User: A tryptophan on a helix of NusB, the transcription antitermination factor from Pseudomonas, marks the site for a 68-residue minibinder.

The target sequence is: MNPRLAAARALAAVLAGKASLGSSLPPLLDKVEQRDRGLAQDLAFGTARWQPRLALIADKLLQKPFKAADRDVEALLLIGLYQLFYTRIPAHAAIGETVACVDKLKKPSLKGLLNAVLRNAQRDGEALIASLERDPVLHSAHPRWLQKALKAHWPEQWQAICAANNAHPPLILRVNRR

The binder starts as: QRYFELFRLSPAELRRQRELYFSAEAFRIMGERAVEFFESLGFRVLRADGRPYSPDDPDAPTVRLVRR

The predicted pose of the binder on its target:
Amino acid sequence: MNPRLAAARALAAVLAGKASLGSSLPPLLDKVEQRDRGLAQDLAFGTARWQPRLALIADKLLQKPFKAADRDVEALLLIGLYQLFYTRIPAHAAIGETVACVDKLKKPSLKGLLNAVLRNAQRDGEALIASLERDPVLHSAHPRWLQKALKAHWPEQWQAICAANNAHPPLILRVNRR
Amino acid sequence: QRYFELFRLSPAELRRQRELYFSAEAFRIMGERAVEFFESLGFRVLRADGRPYSPDDPDAPTVRLVRR
């Protein structure tokens, strides 16, 4: 199984509210070639970690939210954005290989949409992120309800709590502008 | 290691979760009030192995949150 497809299927169950990533990902990793399991795991966990920020970016790129039936394509979009903004994967590989996974979802009408949205993200992502930088969700990488709750309960520590929960490398806005 | 889903869910999505994992480092910074906070969200706080949480566990990178 393609590692991007495995990550997307695991994440789709999370987006639908049907599973945690810790329960949905392991059976899918068993279907991924051993050498690709690290990539599938990084894509799934990295996308989930940054999901509040990636979801805001996706909302700006989409004219309409995905239907509940299309959480699998929504997951591919978020994984595509994660690759473009938080990894060193070349943009053409990130887009092309992620879009190709739609063939396995049997939703050909959404393949063109996913491709167009990811190419817009590659082209406009740096400007788009700059336009969102004042949003508390984008800044903290945590949803507003949780940021408010943490701030109310831990007024001096809430930023350190968020930073520890984001204990992977800091946000790297490496949109390919060249 | 287990991801930290709790902080990325809406309240509606959170109520549907039966089991989540949370950063032990973040939990340590929250201190003793952390248990009360997650209990207020409807979770029991356990170690990954299911035993009661202990702040003195040096080898637990995550804590386990189980819907009460």
């Amino acid at each position: 199984m393609n590692p991007r497809l495995a990550a997307a299927r695991a994440l789709a169950a999370v987006l639908a509210g049907k599973a945690s990533l810790g329960s949905s990902l392991p059976p899918l990793l068993d279907k991924v070639e051993q050498r690709d399991r690290g990539l599938a795991q990084d894509l799934a966990f990295g996308t989930a970690r940054w999901q509040p920020r990636l979801a805001l970016i996706a909302d700006k790129l989409l004219q309409k939210p995905f239907k509940a039936a299309d959480r699998d394509v929504e997951a591919l979009l978020l994984i595509g954005l994660y690759q473009l903004f938080y990894t060193r994967i070349p943009a053409h590989a990130a887009i092309g290989e992620t879009v190709a996974c739609v063939d396995k979802l049997k939703k050909p009408s959404l393949k063109g949409l996913l491709n167009a949205v990811l190419r817009n993200a590659q082209r406009d992502g740096e400007a788009l992120i700059a336009s969102l930088e004042r949003d508390p969700v984008l800044h903290s990488a945590h949803p507003r309800w949780l940021q408010k709750a943490l701030k109310a309960h831990w007024p001096e520590q809430w930023q350190a709590i968020c930073a520890a929960n984001n204990a992977h490398p800091p946000l790297i806005l490496r949109v390919n502008r060249r | 290691q287990r991801y930290f889903e709790l902080f990325r869910l809406s309240p509606a999505e959170l109520r549907r979760q039966r089991e989540l994992y949370f950063s032990a480092e973040a939990f340590r910074i929250m201190g003793e009030r952390a248990v009360e906070f997650f209990e207020s969200l409807g979770f029991r706080v356990l170690r990954a192995d299911g035993r009661p949480y202990s702040p003195d566990d040096p080898d637990a990178p995550t804590v386990r949150l189980v819907r009460r």

How do they fit together?

Model: Structures and binding changes alike come from a prediction model's assessment of the interface, with nothing measured experimentally. The binder's first helix lies against target Arg49 and Pro52, its second against Trp145, and its third and fourth along Ile161 and Trp154.

User: What comes of changing binder arginine 8 to phenylalanine and glutamine 17 to arginine?

Model: The calculation has no preference, so the starting design remains the current lead. In helix 1, Phe8 removes a positive charge near target Arg49 but gives up hydrogen bonds to Ala48, Arg49 and Asn166, leaving packing against Ala48. These effects may cancel. Either residue at loop position 17 only grazes target Ser20.

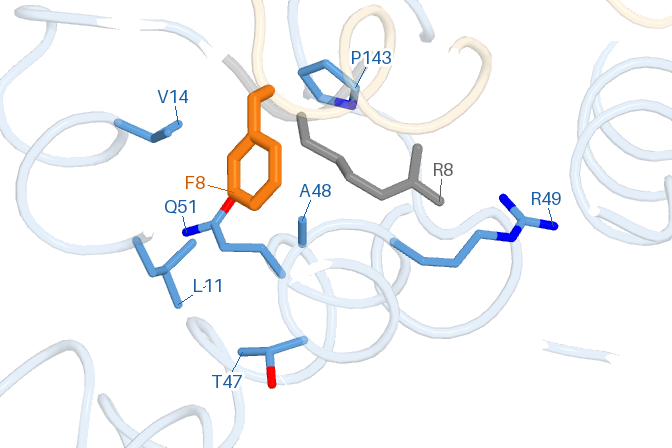
Arginine 8 to phenylalanine near Ala48 and Arg49, with the old side chain gray, the new one orange and target residues blue. These views use one predicted model apiece and draw its polar contacts as dashes; the discussion ignores those that don't recur across predictions.

User: And methionine 30 to aspartate with phenylalanine 37 to tyrosine?

Model: The pair is inferior by the score, and no reliable pose emerges. Met30 in helix 3 and Phe37 in helix 4 normally cover a largely nonpolar target patch around Trp154. Burying a charge or hydroxyl there is plausibly costly.

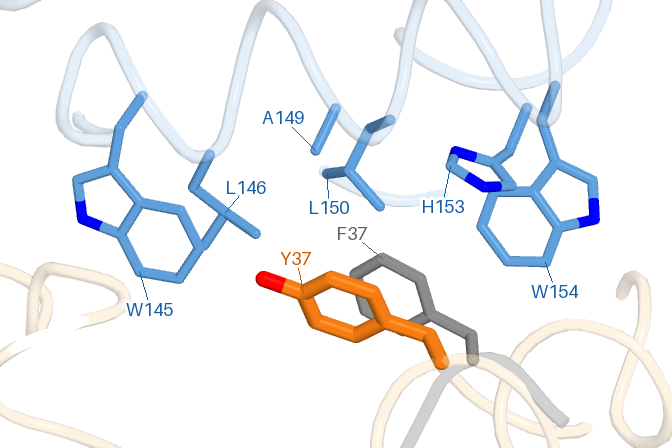
Phenylalanine 37 to tyrosine, overlaid on the earlier pose near Leu150 and Trp154.

User: What about glutamate 13 to serine?

Model: The score is essentially unchanged, and the lead stays. This helix 2 position has no lasting target contact, although the pose shifts and binder Phe7 leaves target His142 and Asn165.

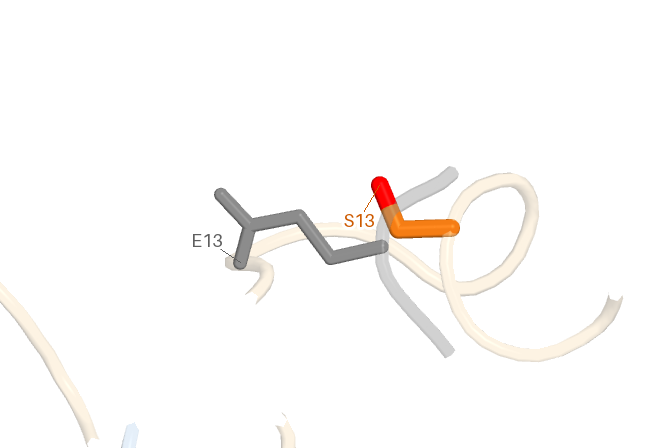
Glutamate 13 to serine, with no target residue nearby.

User: How about arginine 2 to asparagine, glutamate 5 to aspartate and arginine 8 to phenylalanine?

Model: This variant is more likely to bind, by the model, and becomes the current lead. Phe8 now packs against target Val14, Ala48 and Gln51. Loop position 2 stops brushing Gly22 and Phe45, and position 5 in helix 1 loses its hydrogen bond to Leu21's backbone. Shedding positive charge near Arg49 may help, but Phe8 brings no gain in the first trial, so no single substitution earns the credit.

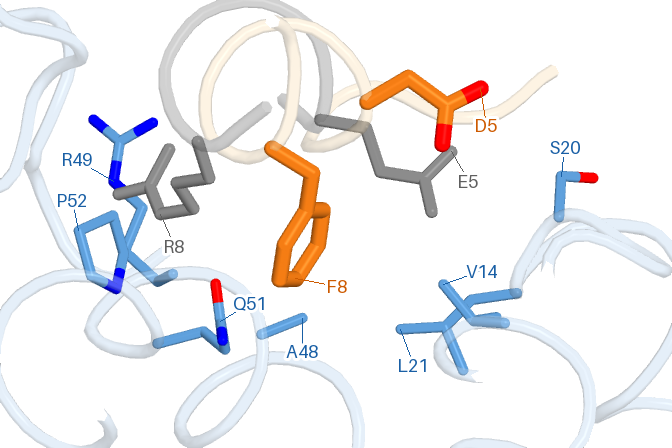
Arginine 8 to phenylalanine and glutamate 5 to aspartate near Val14, Leu21 and Ala48.

User: Next, phenylalanine 7 to leucine with alanine 34 to glycine?

Model: The calculation strongly favors them, and both carry forward. Leu7 keeps target Arg49 and His142 while trading Asn165 for Pro52, and binder Leu6 gains packing on Trp145. The smaller side chain may seat helix 1 better. Position 34 in helix 4 only skims target Trp154 either way, but its contribution cannot be separated.

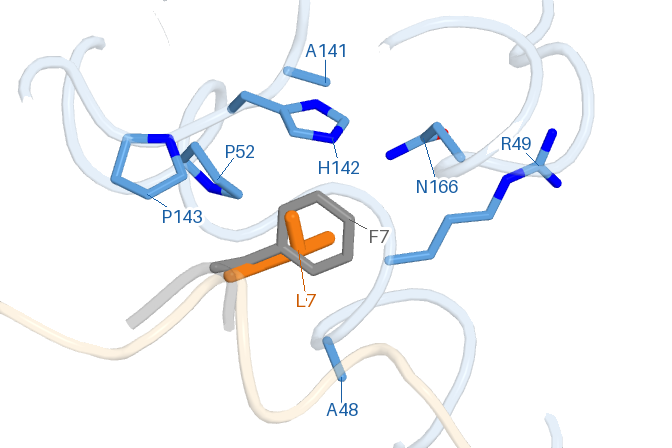
Phenylalanine 7 to leucine among Arg49, Pro52 and His142.

User: What does phenylalanine 27 to methionine do?

Model: It is far inferior by the score. Neither side chain steadily touches the target, yet binder Leu6 loses target Trp145. Phe27, in helix 3, may support the binder's own fold.

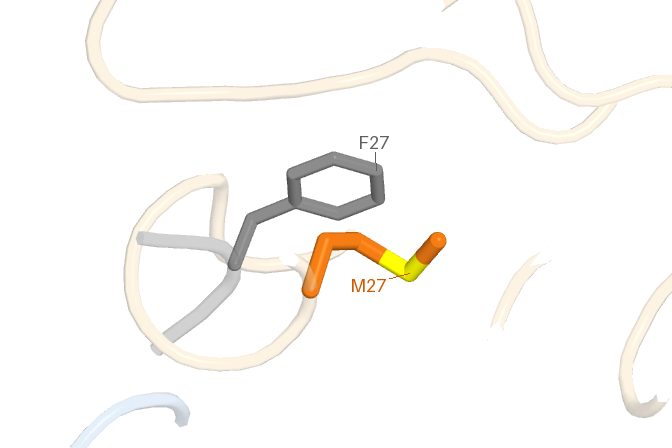
Phenylalanine 27 to methionine, with no target residue nearby.

User: And valine 35 to isoleucine with proline 61 to arginine?

Model: By the model, binding is much less likely. Position 35 in helix 4 stays off the interface, while loop residues Arg61 and Tyr3 gain packing on target Pro170. These contacts do not explain the drop.

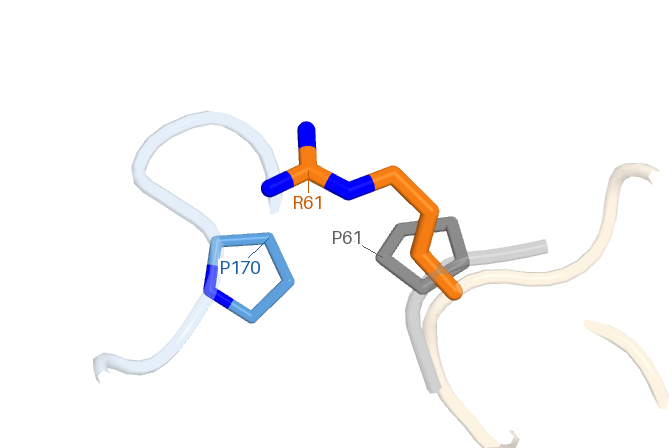
Proline 61 to arginine beside Pro170.

User: What about tyrosine 3 to phenylalanine, serine 23 to glutamine and isoleucine 29 to valine?

Model: They are heavily disfavored by the calculation, with no dependable pose. In the lead, Tyr3 rests on target Asn165, strand residue Ser23 hydrogen-bonds with Ala164 and Asn165, and Ile29 in helix 3 covers Gln157, Ala160 and Ile161. Glutamine could crowd its spot, or valine fall short.

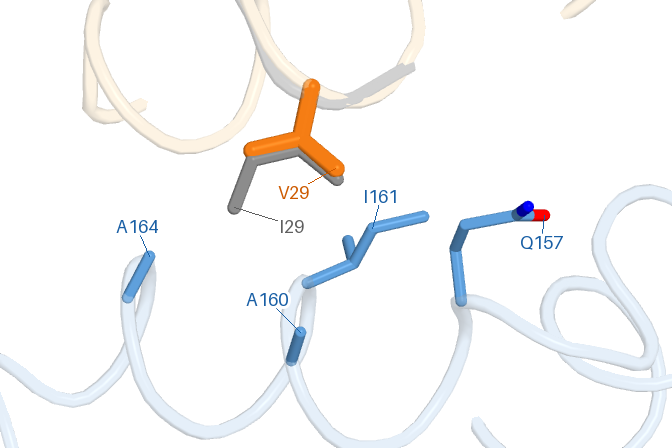
Isoleucine 29 to valine, overlaid on the earlier pose near Ala160 and Ile161.

User: How do leucine 7 to tryptophan, phenylalanine 22 to serine and arginine 33 to phenylalanine fare?

Model: Far worse by the score, and the placement is uncertain. Tryptophan may be too bulky beside target Pro52, serine lacks the ring that strand residue Phe22 lays on Asn165, and phenylalanine cannot replace the hydrogen bond from Arg33 in helix 4 to His153's backbone. Any could be responsible.

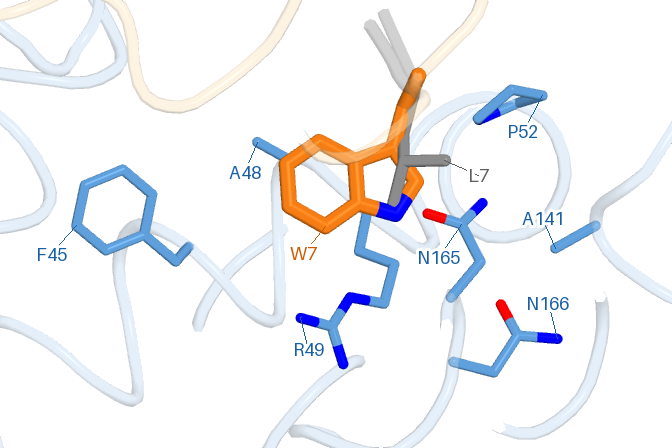
Leucine 7 to tryptophan near Arg49 and Pro52.

User: And aspartate 5 to proline?

Model: The model makes binding far less likely. In the current lead, Asp5 packs on target Ser20 and does hydrogen-bond to Leu21's backbone. Pro5 merely brushes Asn165, and binder Leu6 leaves Trp145 and Leu146. Proline lacks an amide hydrogen and may distort helix 1.

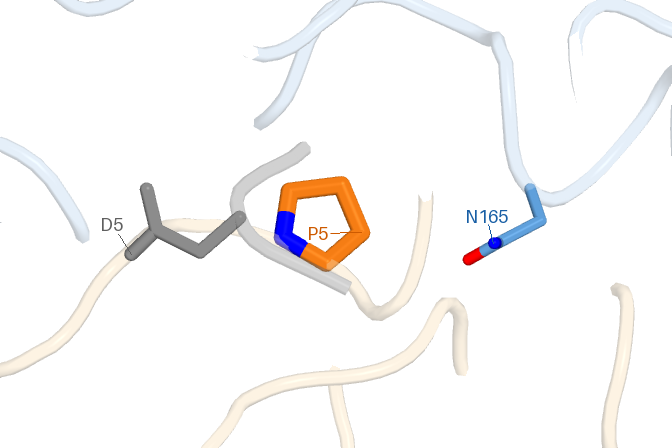
Aspartate 5 to proline near Asn165.

User: What about leucine 6 to isoleucine?

Model: The calculation disfavors it. Both pack on target Trp145 and Leu146, but binder Phe37 loses Leu150. Branching nearer the backbone may suit helix 1 less well.

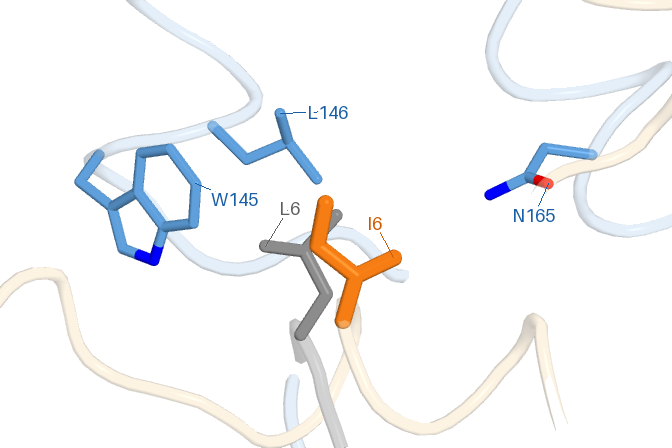
Leucine 6 to isoleucine beside Trp145 and Leu146.

User: And glutamine 17 to arginine alone?

Model: It is about level by the score, so the lead stands. Gln17 has no steady partner and Arg17 only grazes target Ser20, suggesting a peripheral position.

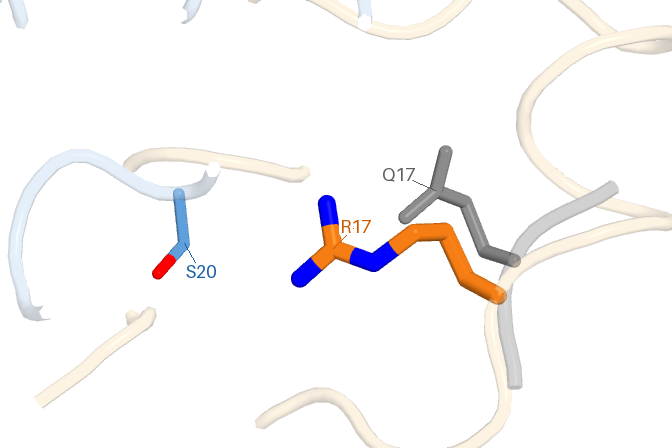
Glutamine 17 to arginine near Ser20.

User: What happens with tyrosine 3 to phenylalanine plus alanine 26 to aspartate?

Model: The calculation is strongly against them and finds no trustworthy pose. Ala26 in helix 3 nestles against target Ile161, Ala164 and Asn165, where a carboxylate probably fits poorly. Losing Tyr3's hydroxyl could also matter, since both variants with Phe3 fall sharply.

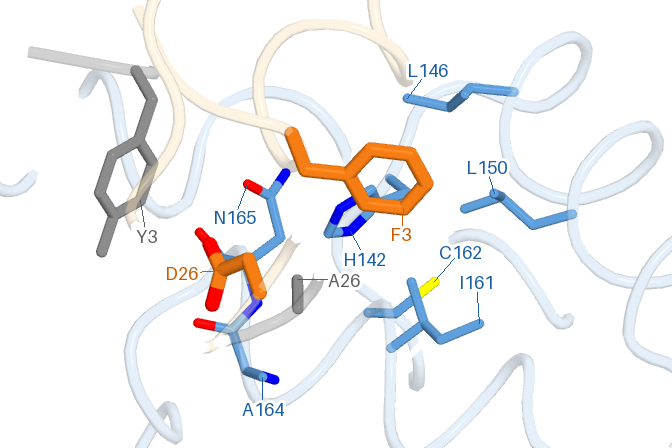
Tyrosine 3 to phenylalanine and alanine 26 to aspartate, overlaid on the earlier pose near Ile161 and Asn165.

User: How about leucine 6 to lysine with glutamate 25 to lysine?

Model: Binding is less likely, by the model. The pose shifts, and Lys6 trades target Trp145 and Leu146 for hydrogen bonds to Asn166 and Arg49's backbone, close to that arginine's like charge. Binder Leu7 loses Arg49 and Pro52, and Lys25 in helix 3 barely reaches Ala164, where glutamate packs. The new bonds apparently cannot compensate.

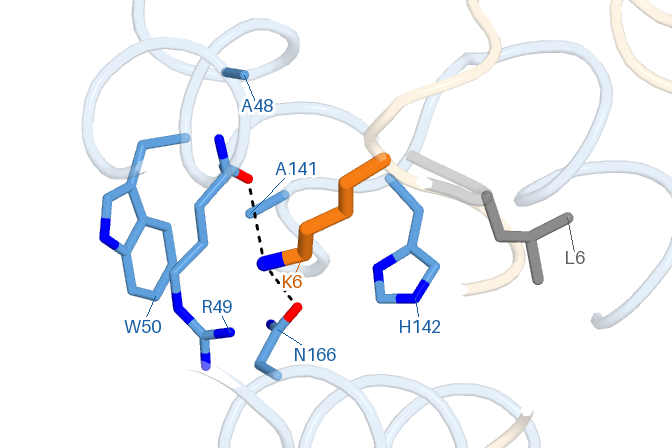
Leucine 6 to lysine near Arg49 and Asn166.

User: And leucine 9 to asparagine?

Model: It is markedly inferior by the score. Leu9, in the loop after helix 1, hydrogen-bonds through its backbone to target Trp145, whereas Asn9 only skims Trp145 and Gln51. Binder Leu6 and Leu7 slide toward target Ser20 and Val14, so a nonpolar residue here may hold the pose.

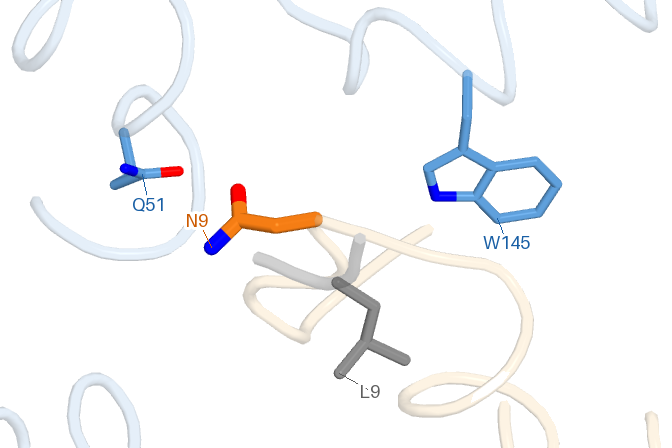
Leucine 9 to asparagine near Gln51 and Trp145.

User: What about leucine 14 to phenylalanine?

Model: The calculation sharply disfavors it. This helix 2 position still packs on target Trp145, but binder Leu6 loses Trp145 and Leu146, and Ala26 loses Ala164. The larger ring may displace its neighbors.

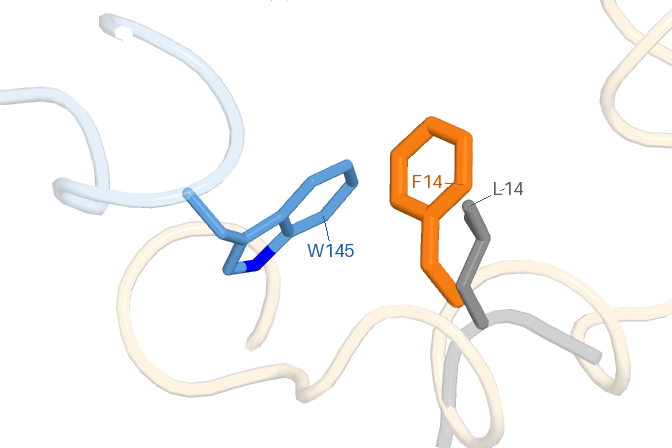
Leucine 14 to phenylalanine against Trp145.

User: And leucine 9 to phenylalanine?

Model: It is superior by the score and becomes the current lead. Phe9 keeps the backbone hydrogen bond to target Trp145 and adds packing on Val14, while binder Phe8 reaches Leu11. The added nonpolar contact likely explains the gain. Binder Leu6 loses Trp145 here too, so that contact alone cannot account for the earlier drops.

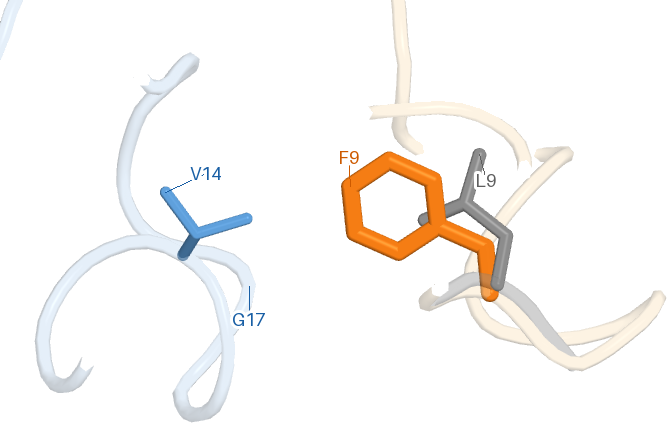
Leucine 9 to phenylalanine near Val14 and Gly17.

User: Which design is best overall?

Model: This one, carrying Asn2, Asp5, Leu7, Phe8, Phe9 and Gly34, has a confidently predicted interface and is far more likely to bind than the start, by the model.

Its sequence is: QNYFDLLFFSPAELRRQRELYFSAEAFRIMGERGVEFFESLGFRVLRADGRPYSPDDPDAPTVRLVRR

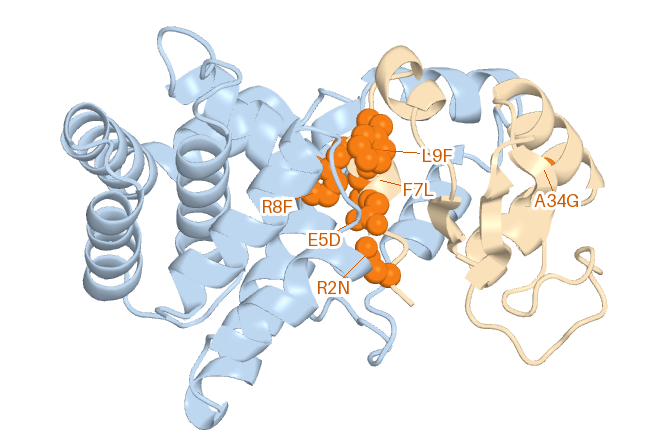
The final complex, with the target pale blue, the binder pale orange and changed side chains as orange spheres.

User: What does this target want from a binder?

Model: The predictions favor well-fitted nonpolar side chains: Phe8 and Phe9 over target Val14, Leu7 between Pro52 and His142, Leu6 on Leu146, and Leu14 on Trp145. Binder Ala26, Ile29, Met30 and Phe37 cover the target's Ile161 and Trp154 region, though their evidence comes from combined substitutions. Hydrogen bonds from Asp5, Ser23, Arg33 and the backbone at position 9 accompany this packing.

The predictions argue against proline at binder position 5, isoleucine at 6, asparagine at 9, extra bulk at 14 and methionine at 27, even though 27 lies off the interface. More tentatively, they discourage charges on the nonpolar patches and positive charge near target Arg49.